Target, tellurium resistance protein from Actinomycetes (the sequence may be one domain of it): MGIDLAKGGSVALAEATETLTHITVGLGWDPNRPGGEEFDLDASAIALQENDRAPSLSYFVYYNNLSSPRGEIVHRGDNLTGEGAGDDEQIDVRLDLLSSAITRIVFPVSIHNADYRHQSFGDVHGAYIRVVNTDTGDELVRYDLSSTAARDTSMLFGELHRDSGGWHFRALGEGGIAGLAQIARGYGLDV
Starting binder, a minibinder of 63 residues: GPTAGKRARRAELIQEHKVLGRRAYMFKRAGDRASYQAVTARNKAVLDEILQLDLEIEAIEAQ

The predicted pose of the binder on its target:
Amino acid sequence: MGIDLAKGGSVALAEATETLTHITVGLGWDPNRPGGEEFDLDASAIALQENDRAPSLSYFVYYNNLSSPRGEIVHRGDNLTGEGAGDDEQIDVRLDLLSSAITRIVFPVSIHNADYRHQSFGDVHGAYIRVVNTDTGDELVRYDLSSTAARDTSMLFGELHRDSGGWHFRALGEGGIAGLAQIARGYGLDV
Amino acid sequence: GPTAGKRARRAELIQEHKVLGRRAYMFKRAGDRASYQAVTARNKAVLDEILQLDLEIEAIEAQ
Repeated sequence: MGIDLAKGGSVALAEATETLTHITVGLGWDPNRPGGEEFDLDASAIALQENDRAPSLSYFVYYNNLSSPRGEIVHRGDNLTGEGAGDDEQIDVRLDLLSSAITRIVFPVSIHNADYRHQSFGDVHGAYIRVVNTDTGDELVRYDLSSTAARDTSMLFGELHRDSGGWHFRALGEGGIAGLAQIARGYGLDV
Repeated sequence: GPTAGKRARRAELIQEHKVLGRRAYMFKRAGDRASYQAVTARNKAVLDEILQLDLEIEAIEAQ
């Protein structure tokens, strides 16, 4: 049984004496809410250095780039596993393969064609992000996003960050009207 | 400068990445798994070349 976080909460993913090398970040939402039309949400991962910039475009993992260069971060697309039953999207992270220069990974979720469809996160329900130890299947942490009043068409669900004590998960729930490309540009990516 | 050609090639690849992204989304939404996989495989090659150019530019500019 894992830890349930509130917005802004943070927790170490493993004790200092434990080895945690492979996690699955699961994301989900309720597709059948007011407005009648299903949401087309895309989950992404952006790996960041200490200066809050991605090392390169290859470390922006999303529907148009399913894997970082050495498989450090992999978007599972349609290949969800039994460990991810109920998740709409899953992103694998091989913590042991990440360069020491990578100190954060953020997980933005954006509504594709939100303006054209007149959709926003104010209409999205049941949204969550969770972290699973891929090797054991244990859920380490979960953050259920509360509903927001909204014009927000994108949202940072959560982040991974590391310090001398290891990797931590922080619940964010930070919304905005920036599209996915604009979010990525904010982290120094040329998209 | 010594990186101009590499930067020009990089700019071409950035545009190709964007074009491939629109096609990838179309195939993903249509449920055309084979076409989606083919486009994303091509796009991975594009991204790998961009990464290599970035490393080469960084190495030159560090001199």

The target site is built mostly from loops. Leu57, Tyr62, Tyr63, Leu66 and Pro69 offer greasy and aromatic surface, Asn64 and Asn65 offer polar groups, and Asp40, Asp42, Asp78 and Asp190 supply negative charge. Arg117, on a target helix, is a positive exception. The starting binder meets this surface with two helices. On helix 1, binder Arg10 forms a salt bridge with target Asp190, Lys28 forms one with target Asp42, His17 packs on target Leu57 and Tyr62, and Tyr25 lies against target Tyr63 and His112. On helix 2, the side chains of binder Tyr36 and Asn43 hydrogen-bond to the backbone of target Tyr63 and Asn64 respectively, while Leu47 packs on target Leu57 and Asn65 and Leu51 on target Pro69.

Every structure, contact and change in binding described here is the output of a structure prediction model, not a laboratory measurement. Whether any of these sequences really binds is unknown. Each round alters the best-ranked sequence so far, called the parent sequence.

The first round tests T40V, on helix 2, and the substitution outperforms the starting design in silico. Thr40 makes only slight contact with target Tyr63, whereas Val40 packs on target Leu66. The gain comes despite the loss of the Arg10 salt bridge to target Asp190 and of Tyr36 packing on target Leu66. A plausible reason is that an aliphatic side chain suits greasy Leu66 better than a hydroxyl-bearing one. T40V enters the parent sequence.

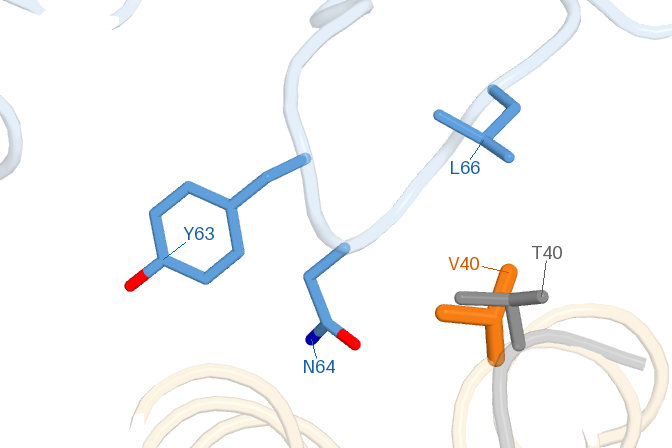
Close-up of T40V with target residues Tyr63, Asn64 and Leu66; the old side chain is gray, the new one orange and the target's residues blue. Dashes in these pictures mark polar contacts in a single prediction; a bond that most other predictions lack is treated as absent in the text.

The next round tests R10V, near the start of helix 1; predicted affinity falls far below that of the parent sequence. Arg10 now grazes target Asp190 without a steady salt bridge, and with Val10 the model no longer places the binder confidently. Removing a positive charge near an acidic residue probably hurts, though so light a contact does not account for so large a drop. Arg10 stays.

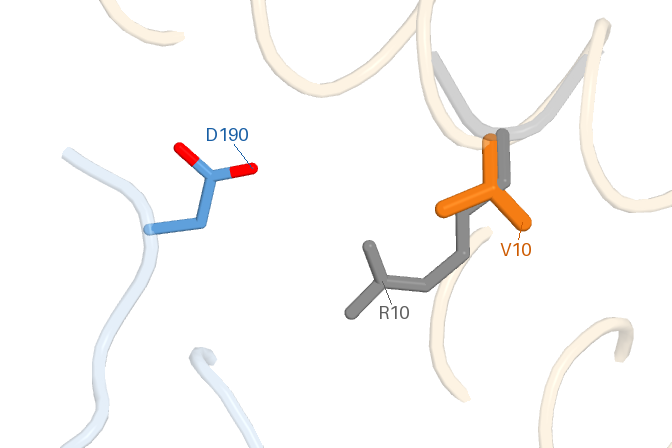
Close-up of R10V beside target Asp190, with the variant laid onto the earlier design's pose.

I14M/K28Q/N43S comes next, and the triple substitution ranks far worse than the parent sequence. Before the change, Ile14 packs on target Asp190, Lys28 pairs with target Asp42 and packs on target Tyr63, and the Asn43 side chain hydrogen-bonds to the backbone of target Asn64. None of these contacts survives in a confident model. The loss of the Lys28 charge opposite an aspartate is a likely contributor, but the three changes arrive together and the round cannot apportion blame. The parent sequence is unchanged.

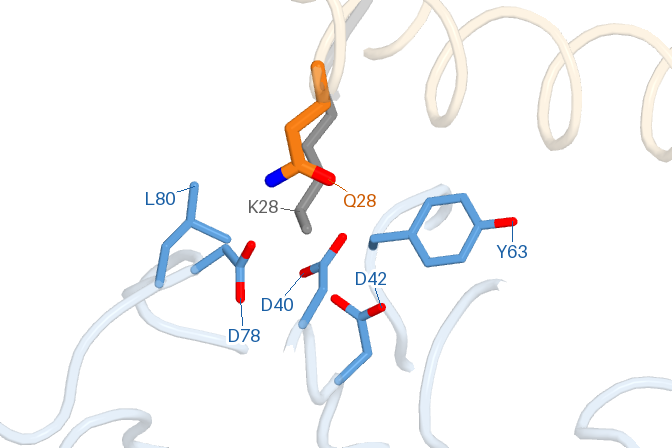
Close-up of K28Q with target residues Asp40, Asp42, Tyr63, Asp78 and Leu80, the variant laid onto the earlier design's pose.

L47S, on helix 2, is strongly disfavored by the calculation. Leu47 packs on target Leu57 and Asn65; at Ser47 that packing is gone, and what remains is a hydrogen bond from the binder's backbone to target Ser58. Elsewhere, His17 loses its hydrogen bond to target Tyr62, and Asn43 loses the one to the backbone of target Asn64. Serine is probably too small and too polar to replace leucine against Leu57. Leu47 is kept.

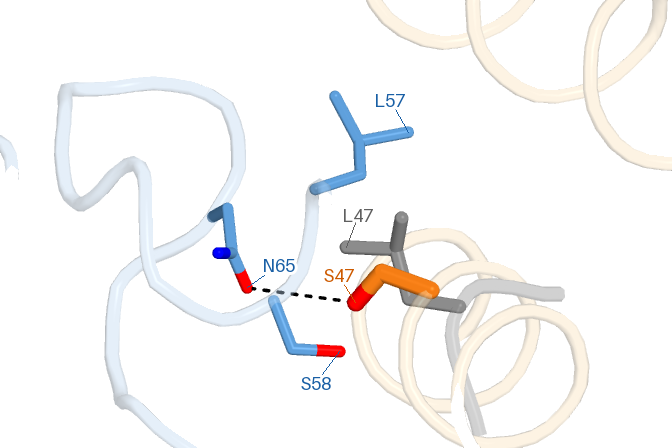
Close-up of L47S with target residues Leu57, Ser58 and Asn65.

With H17N, in helix 1, predicted affinity is higher than for the parent sequence. His17 packs on target Leu57 and Tyr62 and hydrogen-bonds to Tyr62. Asn17 gives all that up for light contact with target Leu57, Asn64 and Val191. Its neighbors gain, however: Lys18 packs on target Asp190, Ala24 on target Asn64 and Tyr36 on target Tyr63. The smaller side chain may let the surrounding residues settle closer to the target. H17N is carried forward alongside T40V.

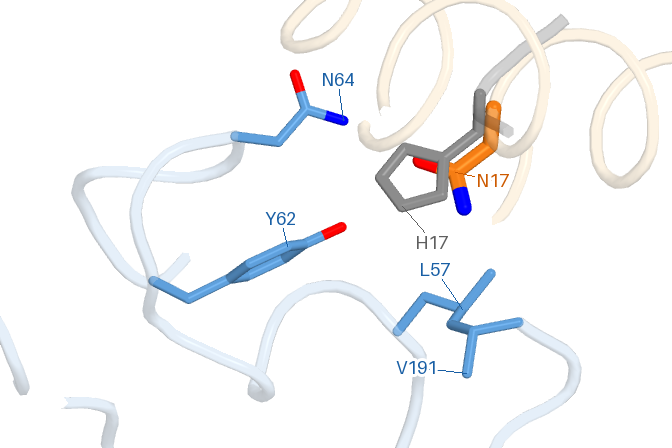
Close-up of H17N with target residues Leu57, Tyr62, Asn64 and Val191.

The following round places a long side chain where there was none: G21M, in helix 1, ranks far worse than the parent sequence. Gly21 lies close to target Tyr63 and Asn64 but hardly touches them, and Met21 yields no reliable placement of the binder. The added bulk may not be accommodated in this sequence, although the contacts do not show what it disturbs. Gly21 remains.

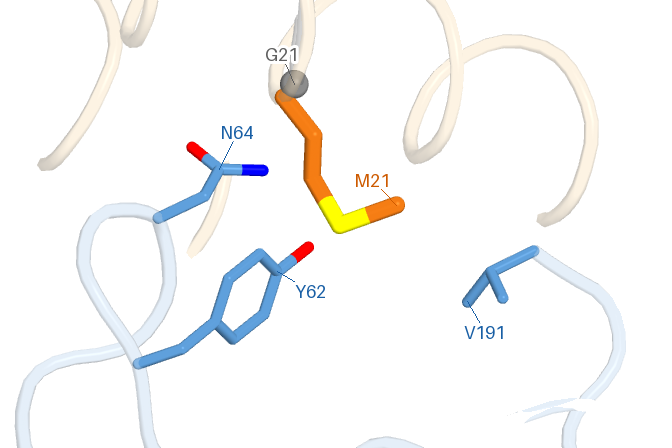
Close-up of G21M with target residues Tyr62, Asn64 and Val191, the variant laid onto the earlier design's pose.

L47I returns to helix 2 and markedly underperforms the parent sequence in silico. Leucine and isoleucine are equally greasy and equal in size, yet the packing on target Leu57 and Asn65 is not recovered in any confident model. Since only the branching of the side chain differs, its shape presumably matters here as well as its greasiness. Leu47 is retained.

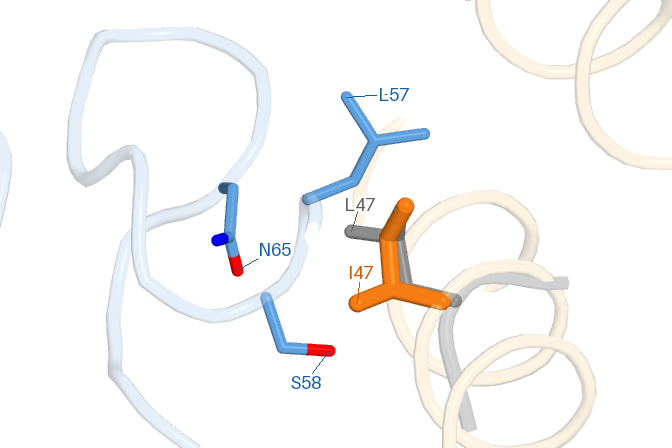
Close-up of L47I with target residues Leu57, Ser58 and Asn65, the variant laid onto the earlier design's pose.

V40I, a slight enlargement at the position altered in the first round, leaves predicted affinity about where it was. Ile40 still packs on target Leu66 and adds contact with target Asn64, while Asn17 and Asn43 each gain a hydrogen bond to Asn64. Against this, Ala24 and Asn43 lose packing on Asn64, and Tyr36 loses packing on target Tyr63. Gains and losses may simply offset one another. Val40 stays in the parent sequence.

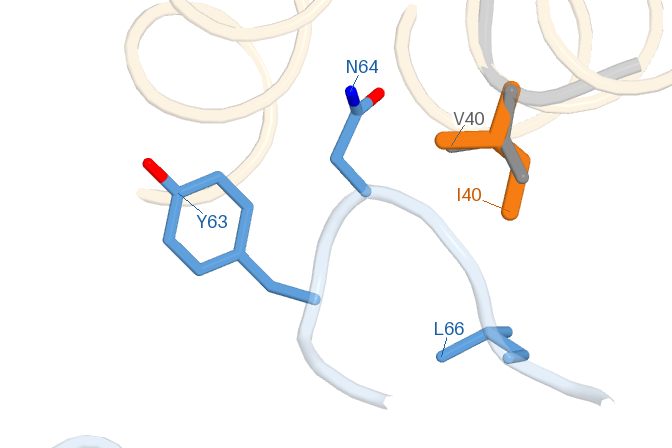
Close-up of V40I with target residues Tyr63, Asn64 and Leu66.

L47M is heavily disfavored by the calculation. Unlike the serine and isoleucine versions, Met47 keeps the packing on target Leu57 and Asn65; the one recorded loss is Tyr36 packing on target Tyr63. Methionine is greasy but more flexible than leucine, which may cost something, yet the contacts alone do not explain a drop of this size. The parent sequence stands.

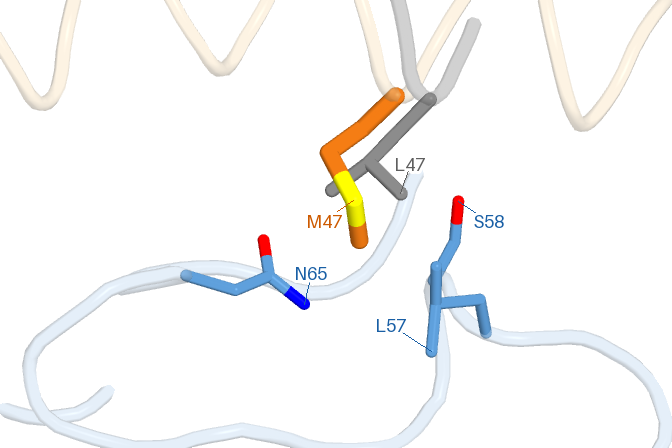
Close-up of L47M with target residues Leu57, Ser58 and Asn65.

K44Q, also on helix 2, ranks far below the parent sequence. Lys44 only skims target Ser67, Ser68 and Pro69, and with Gln44 the model finds no dependable arrangement. The substitution removes a positive charge while keeping a polar side chain, so charge may matter, but the faint contacts give little support for any firm reason. Lys44 is kept.

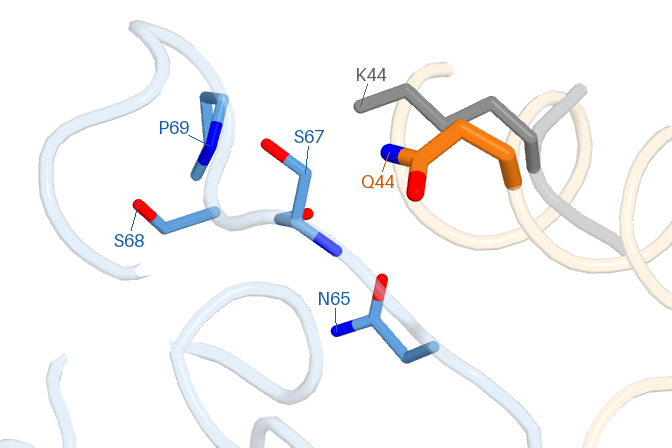
Close-up of K44Q with target residues Asn65, Ser67, Ser68 and Pro69, the variant laid onto the earlier design's pose.

I14D/N17D/R33T changes both helices at once, and predicted affinity drops sharply. In the parent sequence, Ile14 packs on target Leu57 and Asp190, Asn17 lightly touches target Leu57, Asn64 and Val191, and Arg33 forms a salt bridge with target Asp78. The triple variant has no confident interface. It adds negative charge near Asp190 and removes positive charge opposite Asp78, both probably unfavorable, but the effects cannot be separated. None of the three is adopted.

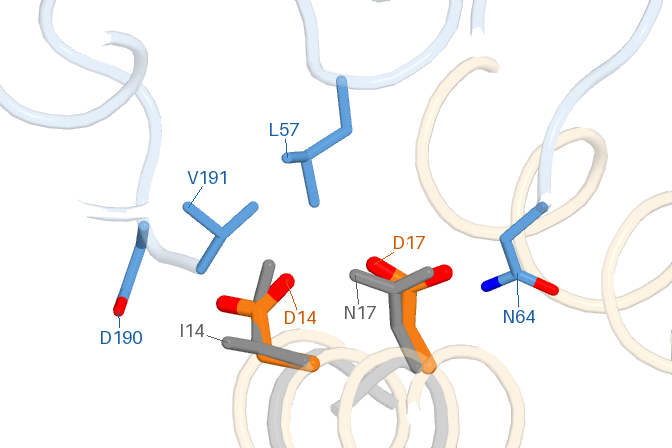
Close-up of N17D and I14D with target residues Leu57, Asn64, Asp190 and Val191, the variant laid onto the earlier design's pose.

Y25M, in helix 1, ranks about level with the parent sequence. Tyr25 packs on target Tyr63 and His112 and hydrogen-bonds to His112. Met25 drops the hydrogen bond but preserves the packing, and neighboring Ala24 now packs on Tyr63 too. Greasy contact seems to be most of what this position provides, with the hydroxyl group dispensable. Tyr25 remains in the parent sequence.

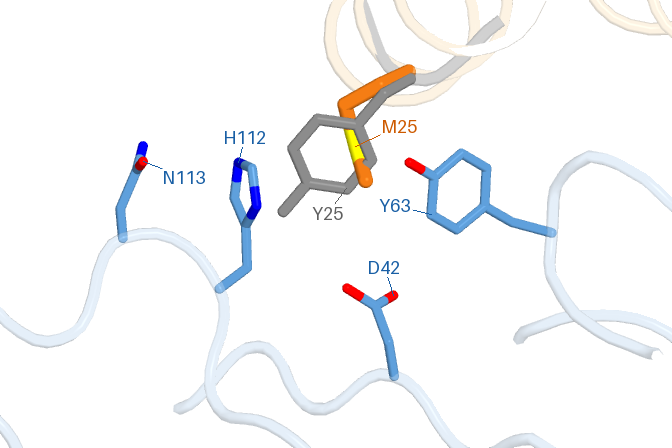
Close-up of Y25M with target residues Asp42, Tyr63, His112 and Asn113.

Y36A, in helix 2, is disfavored by a wide margin. The Tyr36 side chain both packs on target Tyr63 and hydrogen-bonds to that residue's backbone. Alanine has neither the ring nor the hydroxyl group to do either, which probably explains much of the loss, and no confident interface remains. Tyr36 stays.

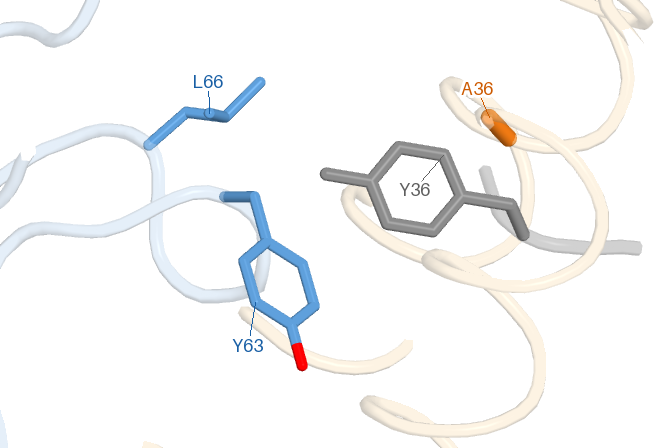
Close-up of Y36A with target residues Tyr63 and Leu66.

I14G, a single change in helix 1, falls far behind the parent sequence in silico. Ile14 packs on target Leu57 and Asp190, whereas glycine has no side chain to pack with and is also known to loosen helices. The model gives no trustworthy placement for the variant. Ile14 is kept.

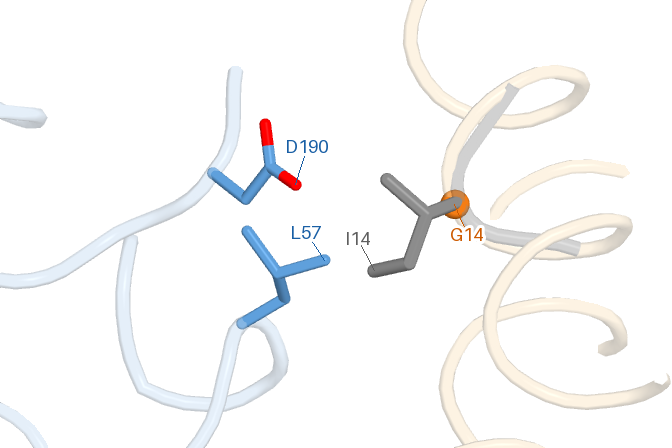
Close-up of I14G with target residues Leu57 and Asp190, the variant laid onto the earlier design's pose.

I14V/G21M/D54E ranks better than the parent sequence. Val14 keeps the packing on target Asp190 but not on Leu57. Met21 packs on target Tyr62 and Ala181, and Glu54 hydrogen-bonds to target Ser56, which Asp54 does not steadily reach. Ala24 also gains packing on target Tyr63, and the backbone of Leu47 hydrogen-bonds to target Ser58, while Arg29 loses a salt bridge with target Asp40. G21M alone fared far worse in this same parent sequence, so its partners evidently change its effect; the shorter Val14 may leave it more room. Neither I14V nor D54E is tested alone. All three substitutions are carried forward.

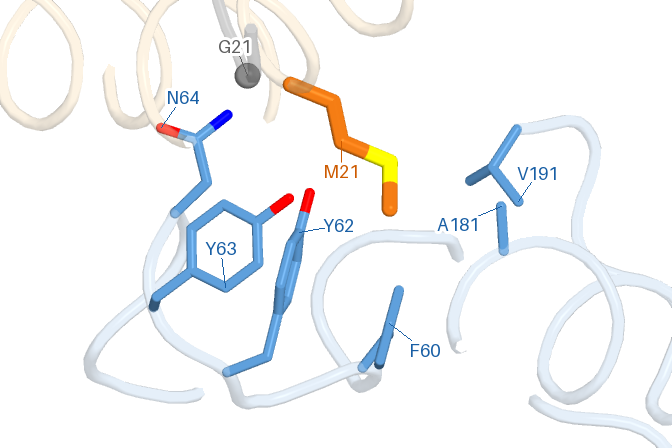
Close-up of G21M with target residues Phe60, Tyr62, Tyr63, Asn64, Ala181 and Val191.

M26E/A45L/E61D leaves the ranking essentially unchanged. None of these binder positions has a steady target contact before or after substitution, so a neutral result is unsurprising, even though M26E brings in a charge and A45L adds bulk. The parent sequence is not altered.

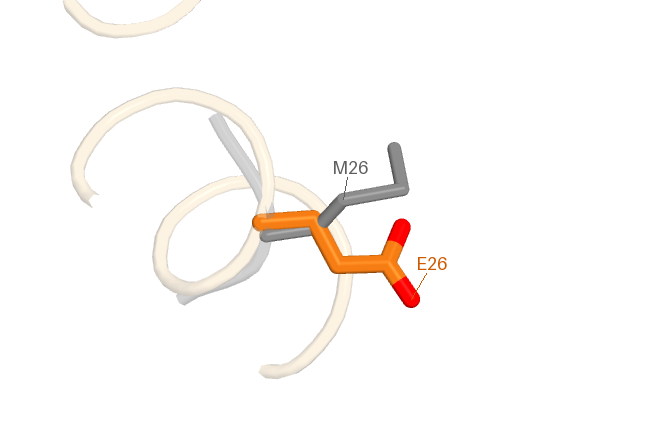
Close-up of M26E, with no target residue close enough to be drawn.

L47Q, on helix 2, ranks far worse than the parent sequence. Leu47 packs on target Leu57 and Asn65, and its backbone hydrogen-bonds to target Ser58; with Gln47, no confident interface is found. An uncharged polar side chain is probably a poor partner for Leu57. Leu47 is retained.

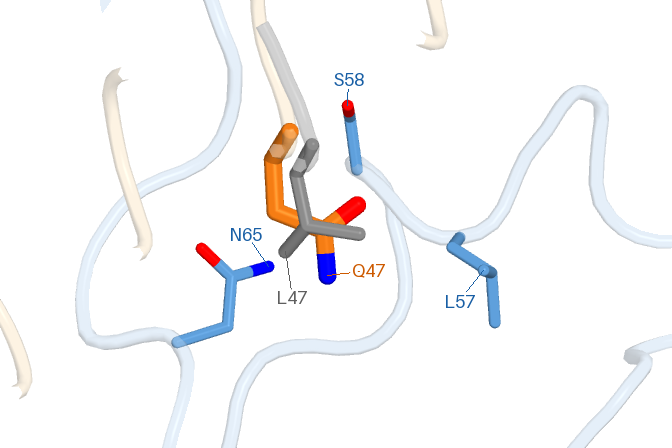
Close-up of L47Q with target residues Leu57, Ser58 and Asn65.

The best-ranked sequence overall carries I14V, H17N, G21M, T40V and D54E, and its predicted affinity is far higher than that of the starting design: GPTAGKRARRAELVQENKVLMRRAYMFKRAGDRASYQAVVARNKAVLDEILQLELEIEAIEAQ

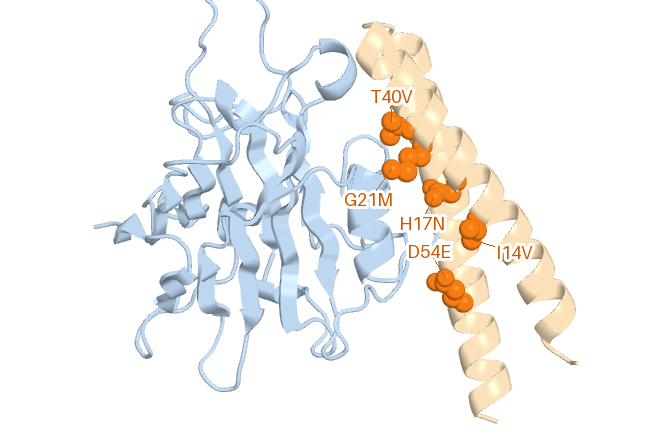
The whole final complex, with the target pale blue, the binder pale orange and the side chains that differ from the start shown as orange spheres.

Taken together, the predictions favor a binder that lays greasy side chains on the target's loops and surrounds them with positive charge. Position 47 is the most exacting: leucine is favored against target Leu57 and Asn65, and serine, isoleucine, methionine and glutamine all rank far worse. Position 36 calls for tyrosine, which serves target Tyr63 through both its ring and its hydroxyl group; alanine is strongly disfavored. Position 40 wants an aliphatic residue over target Leu66, with valine and isoleucine about equal. Position 25 accepts tyrosine or methionine against target Tyr63 and His112.

Position 14 appears to need an aliphatic side chain. Glycine is disfavored there, valine is acceptable within a favorable combination, and methionine and aspartate appear only in combinations that fail. Position 17 favors asparagine over histidine. Methionine at position 21 is favored only in the company of I14V and D54E, so it is best treated as part of that set.

The target's aspartates favor basic partners. In the final model, binder Lys18 pairs with Asp190, Lys28 with Asp42 and Arg33 with Asp78. The rounds that remove Lys28 or Arg33 also change other residues, so their separate worth remains uncertain. Arg10 and Lys44 are each worth keeping by the calculation, although their light contacts do not explain why. Asn43, which hydrogen-bonds to the backbone of target Asn64, is likewise replaced only in a combination.

The predictions advise against polar substitutions at position 47, loss of side-chain bulk at positions 14 and 36, and removal of positive charge at positions 10 and 44. Positions 26, 45 and 61, away from the target, tolerate the changes tried together there and offer little leverage on predicted binding.